The target was a DUF732 domain-containing protein from Streptomyces.

Target sequence: MSTIPSPDAGQTKTLTDALSTIKPELAEDEQRAVNRARNVCKDVQDGKDEATVTTNAVERFSGGSAGELTEAQGAEIVKAVKSAFCA

Starting nanobody (the binder), numbered sequentially like the target: QVQLVESGGGLVQPGGSLRLSCAASGIILRVLGSGWYRQAPGKQRELVARSKVGERPYYADSVKGRFTISRDNDKSTVYLQMNSLKPEDTAVYYCNIRHLIDPYGWDEISWGQGTQVTVSS

Predicted complex (target, then binder):
């Protein structure tokens, strides 16, 4: 199994800035946002297809103050995770 | 590793009812949420209903008041009660379950293979 990266402080800021641009509520709790992002990264590194990775990201980030996210927002989340720290 | 099997689909007349089941096998330590999606031929998969721990269930506008998501007390089976079925509800229905796999916050989202629902006049 591949080791899932843990973002450093700079990567965390990159991630949370990108998530906030998609929807501010996605980055309200930094620790939770990082946790969710690492689980998205796990899906990517497990080789799941892009549609599944995207829908799973919606499942992980929707709810609470963020409400129901769209699949388009899920795709933006996956992009943010990949750009910030998930190679 | 959790495996999900949907059942309860079939052919039904408009106005009829079906109850879909999604049975989980394997060890489920803590369920965080569950959901039902559907996909008609040539269309994108759409969220039908979602249940997250601590939140009210979400329903797509097209099914509100007709569909109910639920889970049994042992938490191994998720249901979708579908009433007042319409031809536009015809699709393959997929369940998922989001669950913890360790105490450090790692989760997994398991998906079923789907069950066909056909509403035909």

All structures and binding outcomes described here came from computational prediction, not from measurement.

Round 1 introduced L29P in CDR1, which was predicted to be beneficial. Neither leucine nor proline touched the target consistently. Binder K52 no longer sat near the like-charged target R36, but the contacts offered no direct explanation for the gain. This design became the current lead.

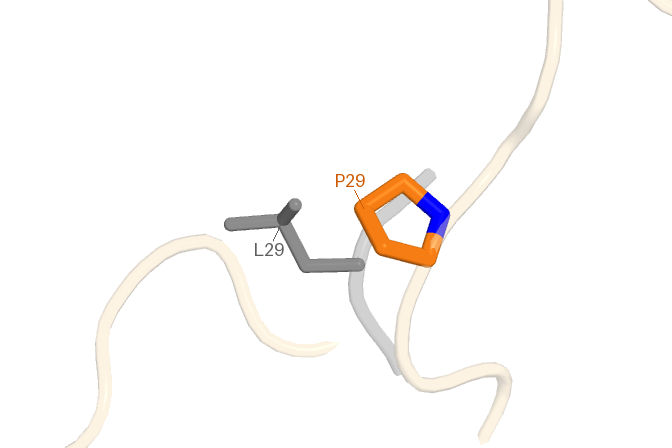
L29P, with no target residue close enough to draw; close-ups show old side chains in gray, new ones in orange and target residues in blue. Dashes in these pictures mark polar contacts in a single prediction; the text goes by what most predictions agree on, which may be fewer bonds.

In round 2, R50E+D102Q was predicted to be strongly deleterious, leaving no reliable binding pose. Binder R50, in CDR2, had formed salt bridges with target E59 and E68, whereas binder D102 had no stable contact. Placing an acid between two acids was the likely problem, although the changes were not separated. Both were dropped.

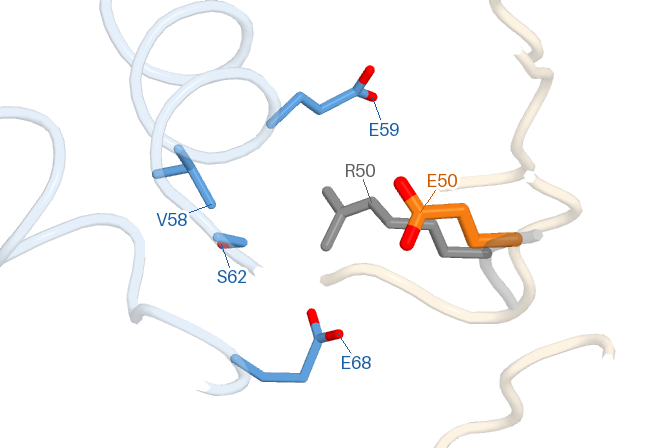
R50E beside target V58, E59, S62 and E68.

Round 3 brought a CDR3 pair, R98Y+H99Y, predicted to be beneficial. Binder R98 had lain near the positive charges of target R60, and tyrosine kept the packing against that residue without the repulsion. Position 99 made no lasting contact before or after. Charge relief was a plausible cause, though neither change could be credited alone. Both entered the current lead.

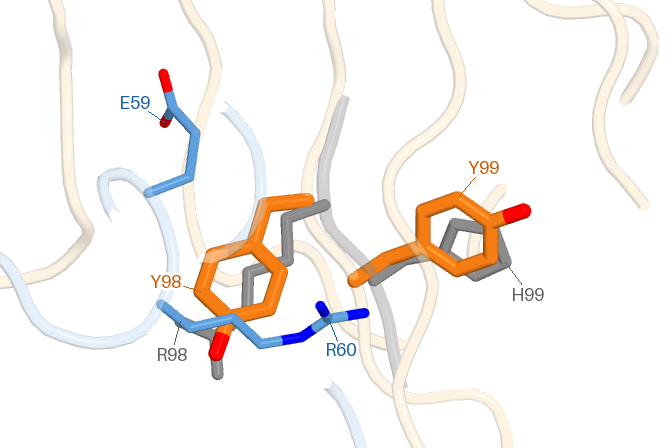
R98Y+H99Y with target E59 and R60.

The prediction for Y58H+W106I in round 4 was beneficial. In CDR2, histidine rested against target E68 as tyrosine had. In CDR3, tryptophan had covered target I4, R38, N39 and K42, while isoleucine reached only I4 and K42. A smaller footprint did not obviously explain the gain, and both changes were carried forward.

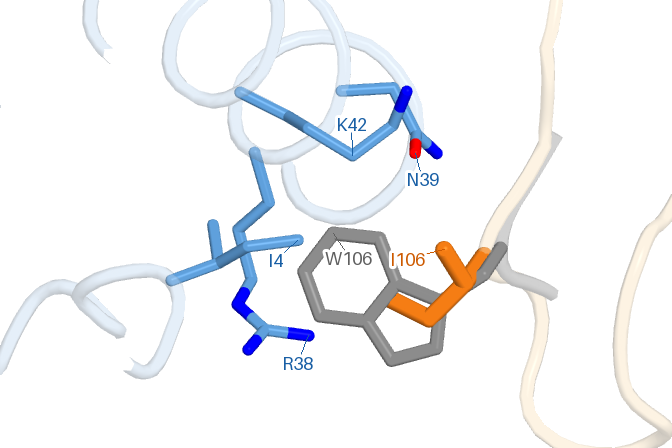
W106I among target I4, R38, N39 and K42.

Round 5 tested Y104Q+I109H, and the pair was predicted to be strongly deleterious. Binder Y104 had only grazed target N35, but binder I109, also in CDR3, had packed against target N56, E59 and R60. Histidine traded the E59 packing for a hydrogen bond, and binder R50 lost its salt bridge to E59. A polar ring may have fitted poorly here. The current lead stood.

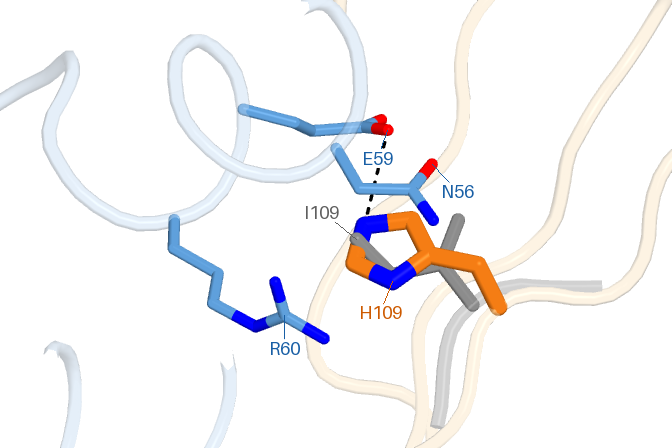
I109H against target N56, E59 and R60.

N96D+I109T, in round 6, was predicted to be strongly deleterious and was discarded, with no dependable pose emerging. Binder N96, in CDR3, had lightly touched target E59, so aspartate probably brought two negative charges together. Threonine also offered less nonpolar surface than isoleucine. Either change could have been responsible.

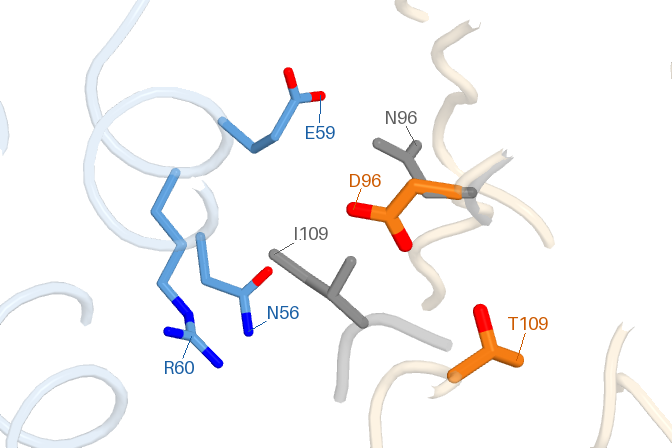
N96D+I109T overlaid on the earlier design's pose, with target N56, E59 and R60.

Round 7 made the single CDR3 change D107Y, which was predicted to be strongly deleterious. Aspartate had formed a salt bridge with target R60 and a side-chain hydrogen bond with target N39. Tyrosine packed on both but made neither bond, and a backbone hydrogen bond to target K42 also disappeared. Packing apparently could not replace this polar network, so D107 stayed.

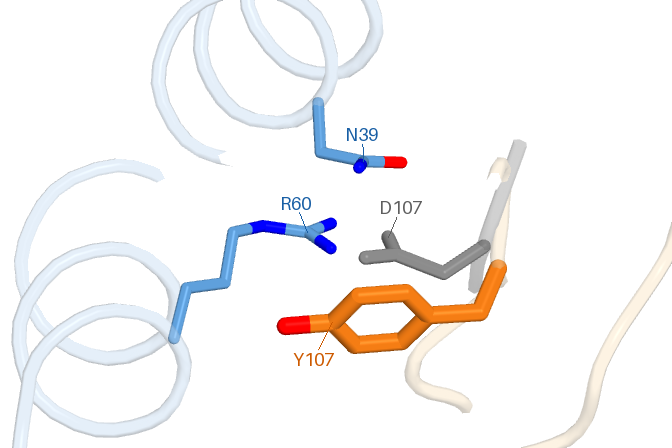
D107Y next to target N39 and R60.

For I109G in round 8, the predicted effect was strongly deleterious. Glycine removed the side chain that had lain across target N56, E59 and R60, and the complex could no longer be modelled with confidence. This isolated change suggested that the packing mattered, though added backbone flexibility may have contributed. The current lead kept I109.

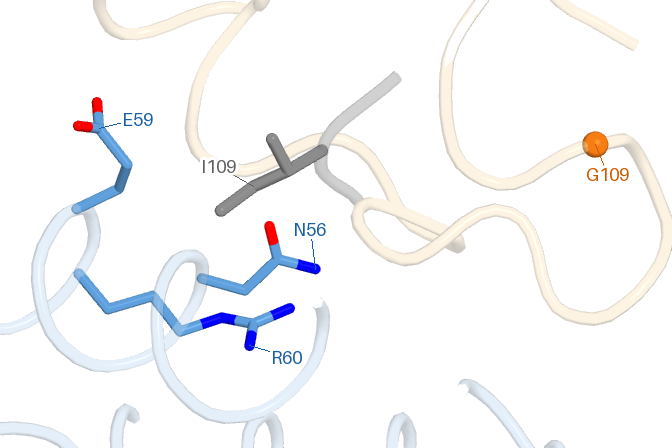
I109G superimposed on the earlier design's pose, with target N56, E59 and R60.

Round 9 combined G105R+D107A and was predicted to be strongly deleterious. Binder G105, in CDR3, had hydrogen-bonded through its backbone to target N35 and N39, whereas arginine merely brushed N39. Alanine made backbone bonds to target N39 and R60 but could not supply the salt bridge. With two polar anchors disturbed together, their shares of the loss were unclear. Neither change was kept.

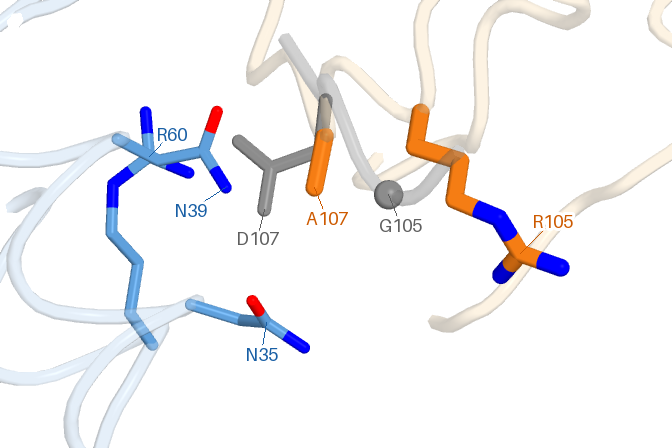
G105R+D107A with target N35, N39 and R60.

In round 10, Y98D+E108I proved strongly deleterious in the prediction and was set aside. Aspartate hardly reached target R60, despite their opposite charges. Binder E108, in CDR3, had formed salt bridges with target K42 and K48, while isoleucine made no consistent contact. Escaping the nearby acids, target D43 and D46, apparently did not offset the combined losses.

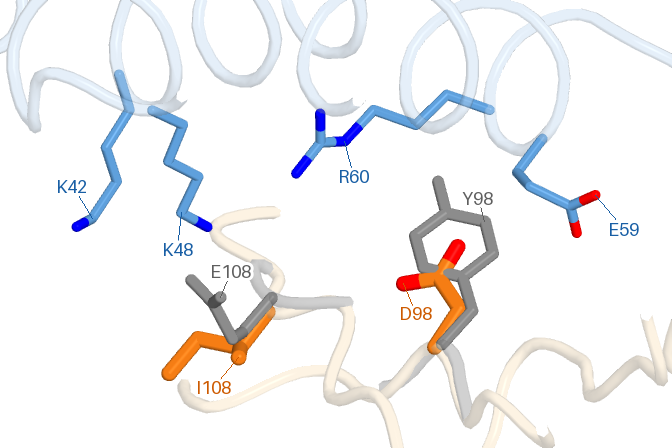
Y98D+E108I with target K42, K48, E59 and R60.

Round 11 tried Y104R+D107Y, predicted to be deleterious. Arginine skimmed target N35 much as the original tyrosine had. Binder position 107 again lost its salt bridge to target R60, and binder E108 lost its own to target K42. The contacts did not show why the penalty was milder than for D107Y alone. The current lead was unchanged.

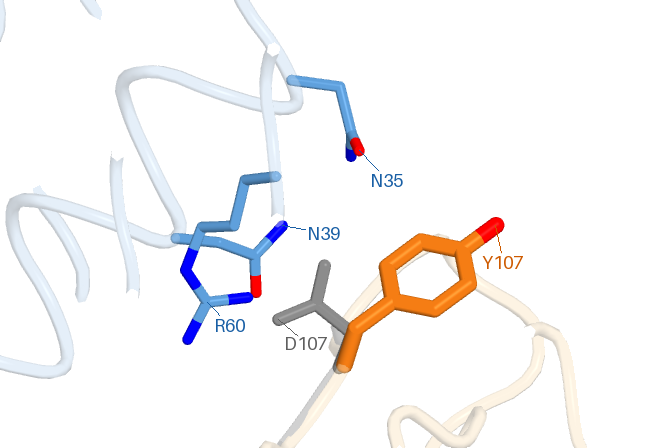
D107Y with target N35, N39 and R60.

R50S, the change in round 12, was predicted to be deleterious. Serine made only glancing contact with target E59 and lost both salt bridges, to target E59 and E68. Binder N96 gained a hydrogen bond to E59, evidently not enough to compensate. Together with round 2, this suggested that the acidic patch favored a positive partner, and R50 was retained.

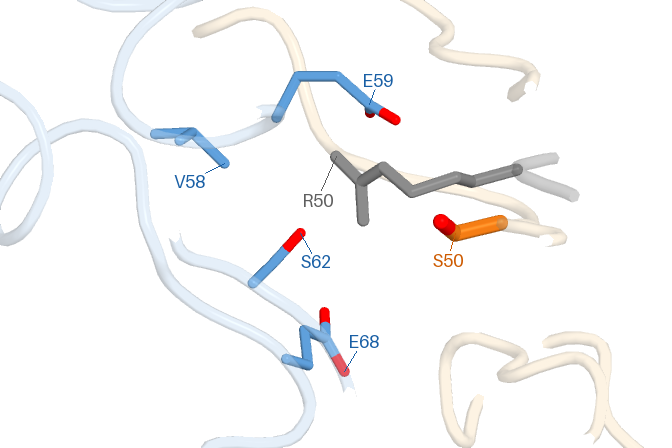
R50S near target V58, E59, S62 and E68.

In round 13, I106V was predicted to be neutral. Valine packed against target I4 and K42 just as isoleucine did, so the extra carbon seemed dispensable. The current lead kept isoleucine.

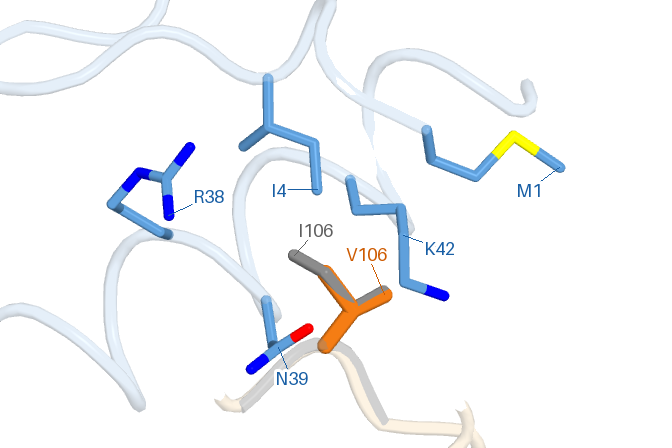
I106V among target M1, I4, R38, N39 and K42.

Round 14 examined Y104W, also predicted to be neutral. Both aromatic side chains made only marginal contact with target N35, suggesting that a larger ring had little to gain at this edge of the interface. It was not adopted.

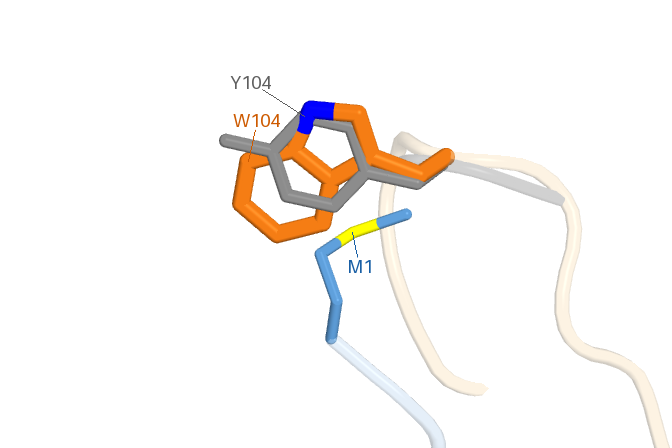
Y104W with target M1.

The predicted effect of I106S in round 15 was neutral. Serine gave up the packing on target I4 and K42 and only brushed target N39. That this cost so little implied that the side chain at binder position 106 contributed little, despite its contacts. Isoleucine remained.

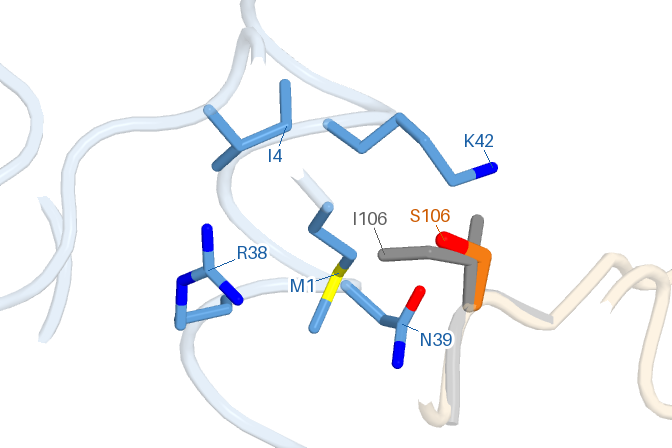
I106S among target M1, I4, R38, N39 and K42.

Round 16 paired Y98R+I109V, which was predicted to be deleterious. The restored arginine packed on target R60 but sat close to the positive charges of target R36 and R60. Valine touched only target N56, losing E59 and R60, and binder D107 lost a hydrogen bond to target N39. Repulsion and reduced packing were both plausible causes, and the pair was rejected.

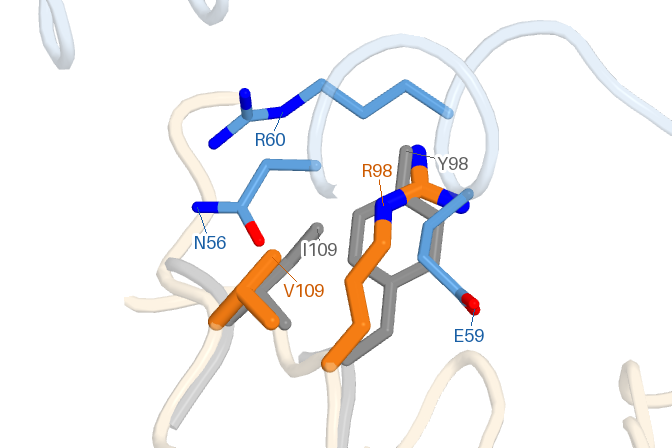
Y98R+I109V with target N56, E59 and R60.

Y98W came in round 17 and was predicted to be neutral. Tryptophan lay against target R60 as tyrosine had, consistent with either uncharged ring suiting the flat end of an arginine. A few contacts elsewhere lapsed, including binder I109 on target E59, without a clear cost. The current lead kept tyrosine.

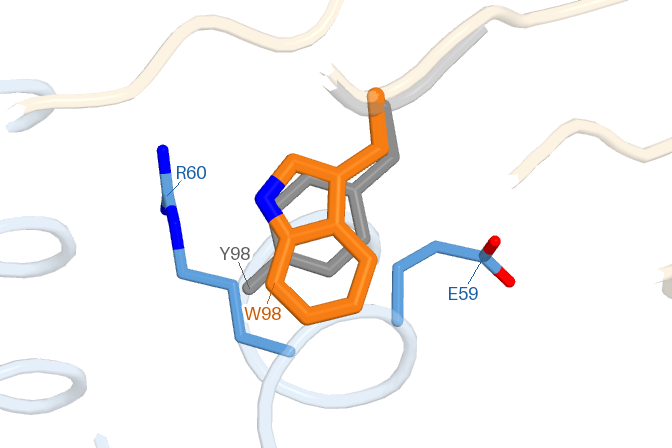
Y98W beside target E59 and R60.

In round 18, N96R was predicted to be strongly deleterious and was not kept. Where asparagine had barely reached target E59, arginine packed against it and formed a salt bridge. However, binder framework residue Y37 lost both its hydrogen bond and its packing with E59. The long side chain probably displaced an established partner at an already crowded site.

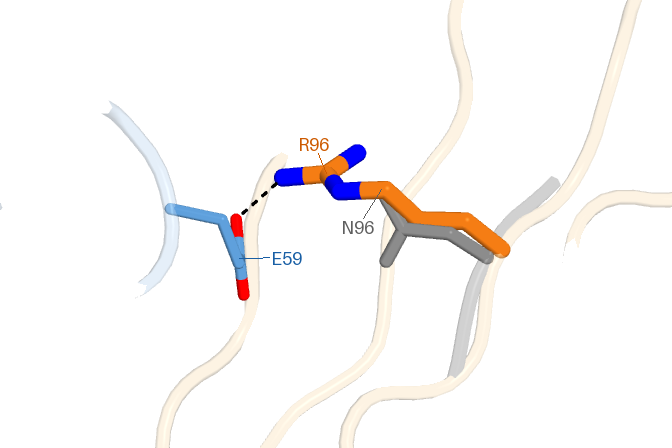
N96R with target E59.

The best design overall was the lead from round 4, carrying L29P+Y58H+R98Y+H99Y+W106I. It was predicted to bind far better than the starting nanobody, with a confidently modelled interface.

Final sequence: QVQLVESGGGLVQPGGSLRLSCAASGIIPRVLGSGWYRQAPGKQRELVARSKVGERPHYADSVKGRFTISRDNDKSTVYLQMNSLKPEDTAVYYCNIYYLIDPYGIDEISWGQGTQVTVSS

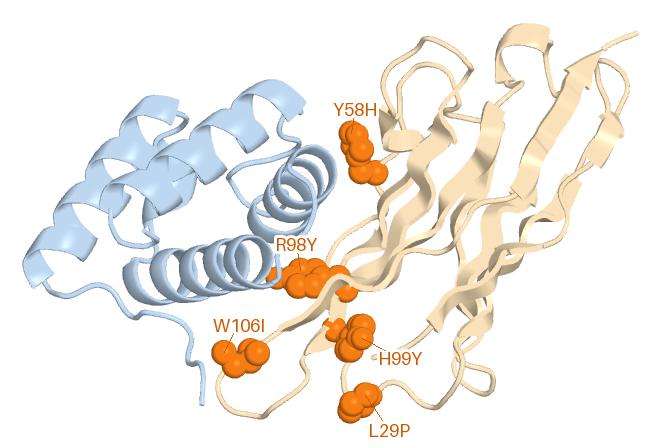
The whole final complex, with the target in pale blue, the binder in pale orange and side chains that differ from the start as orange spheres.

The predictions favored a binder that matched the mixed charges on this largely helical face of the target. On the acidic side, binder R50 bridged target E59 and E68. On the basic side, binder D107 engaged target R60 and N39, while binder I109 supplied nonpolar packing across target N56, E59 and R60. Single changes supported all three positions. An uncharged aromatic at binder 98 suited target R60. Binder E108, paired with target K42 and K48, and G105, bonded to target N35 and N39, also looked worth keeping, though they were changed only in pairs. Framework residues Y37, L47 and W111 made further contacts that were never tested directly.

Binder position 106 tolerated isoleucine, valine or serine, and 104 accepted either tyrosine or tryptophan. The predictions argued against removing the charges at binder 50 and 107, shrinking 109 or making it polar, and placing a charged residue at 96 or 98. Even a new salt bridge to target E59 was disfavored when it came at the expense of existing contacts.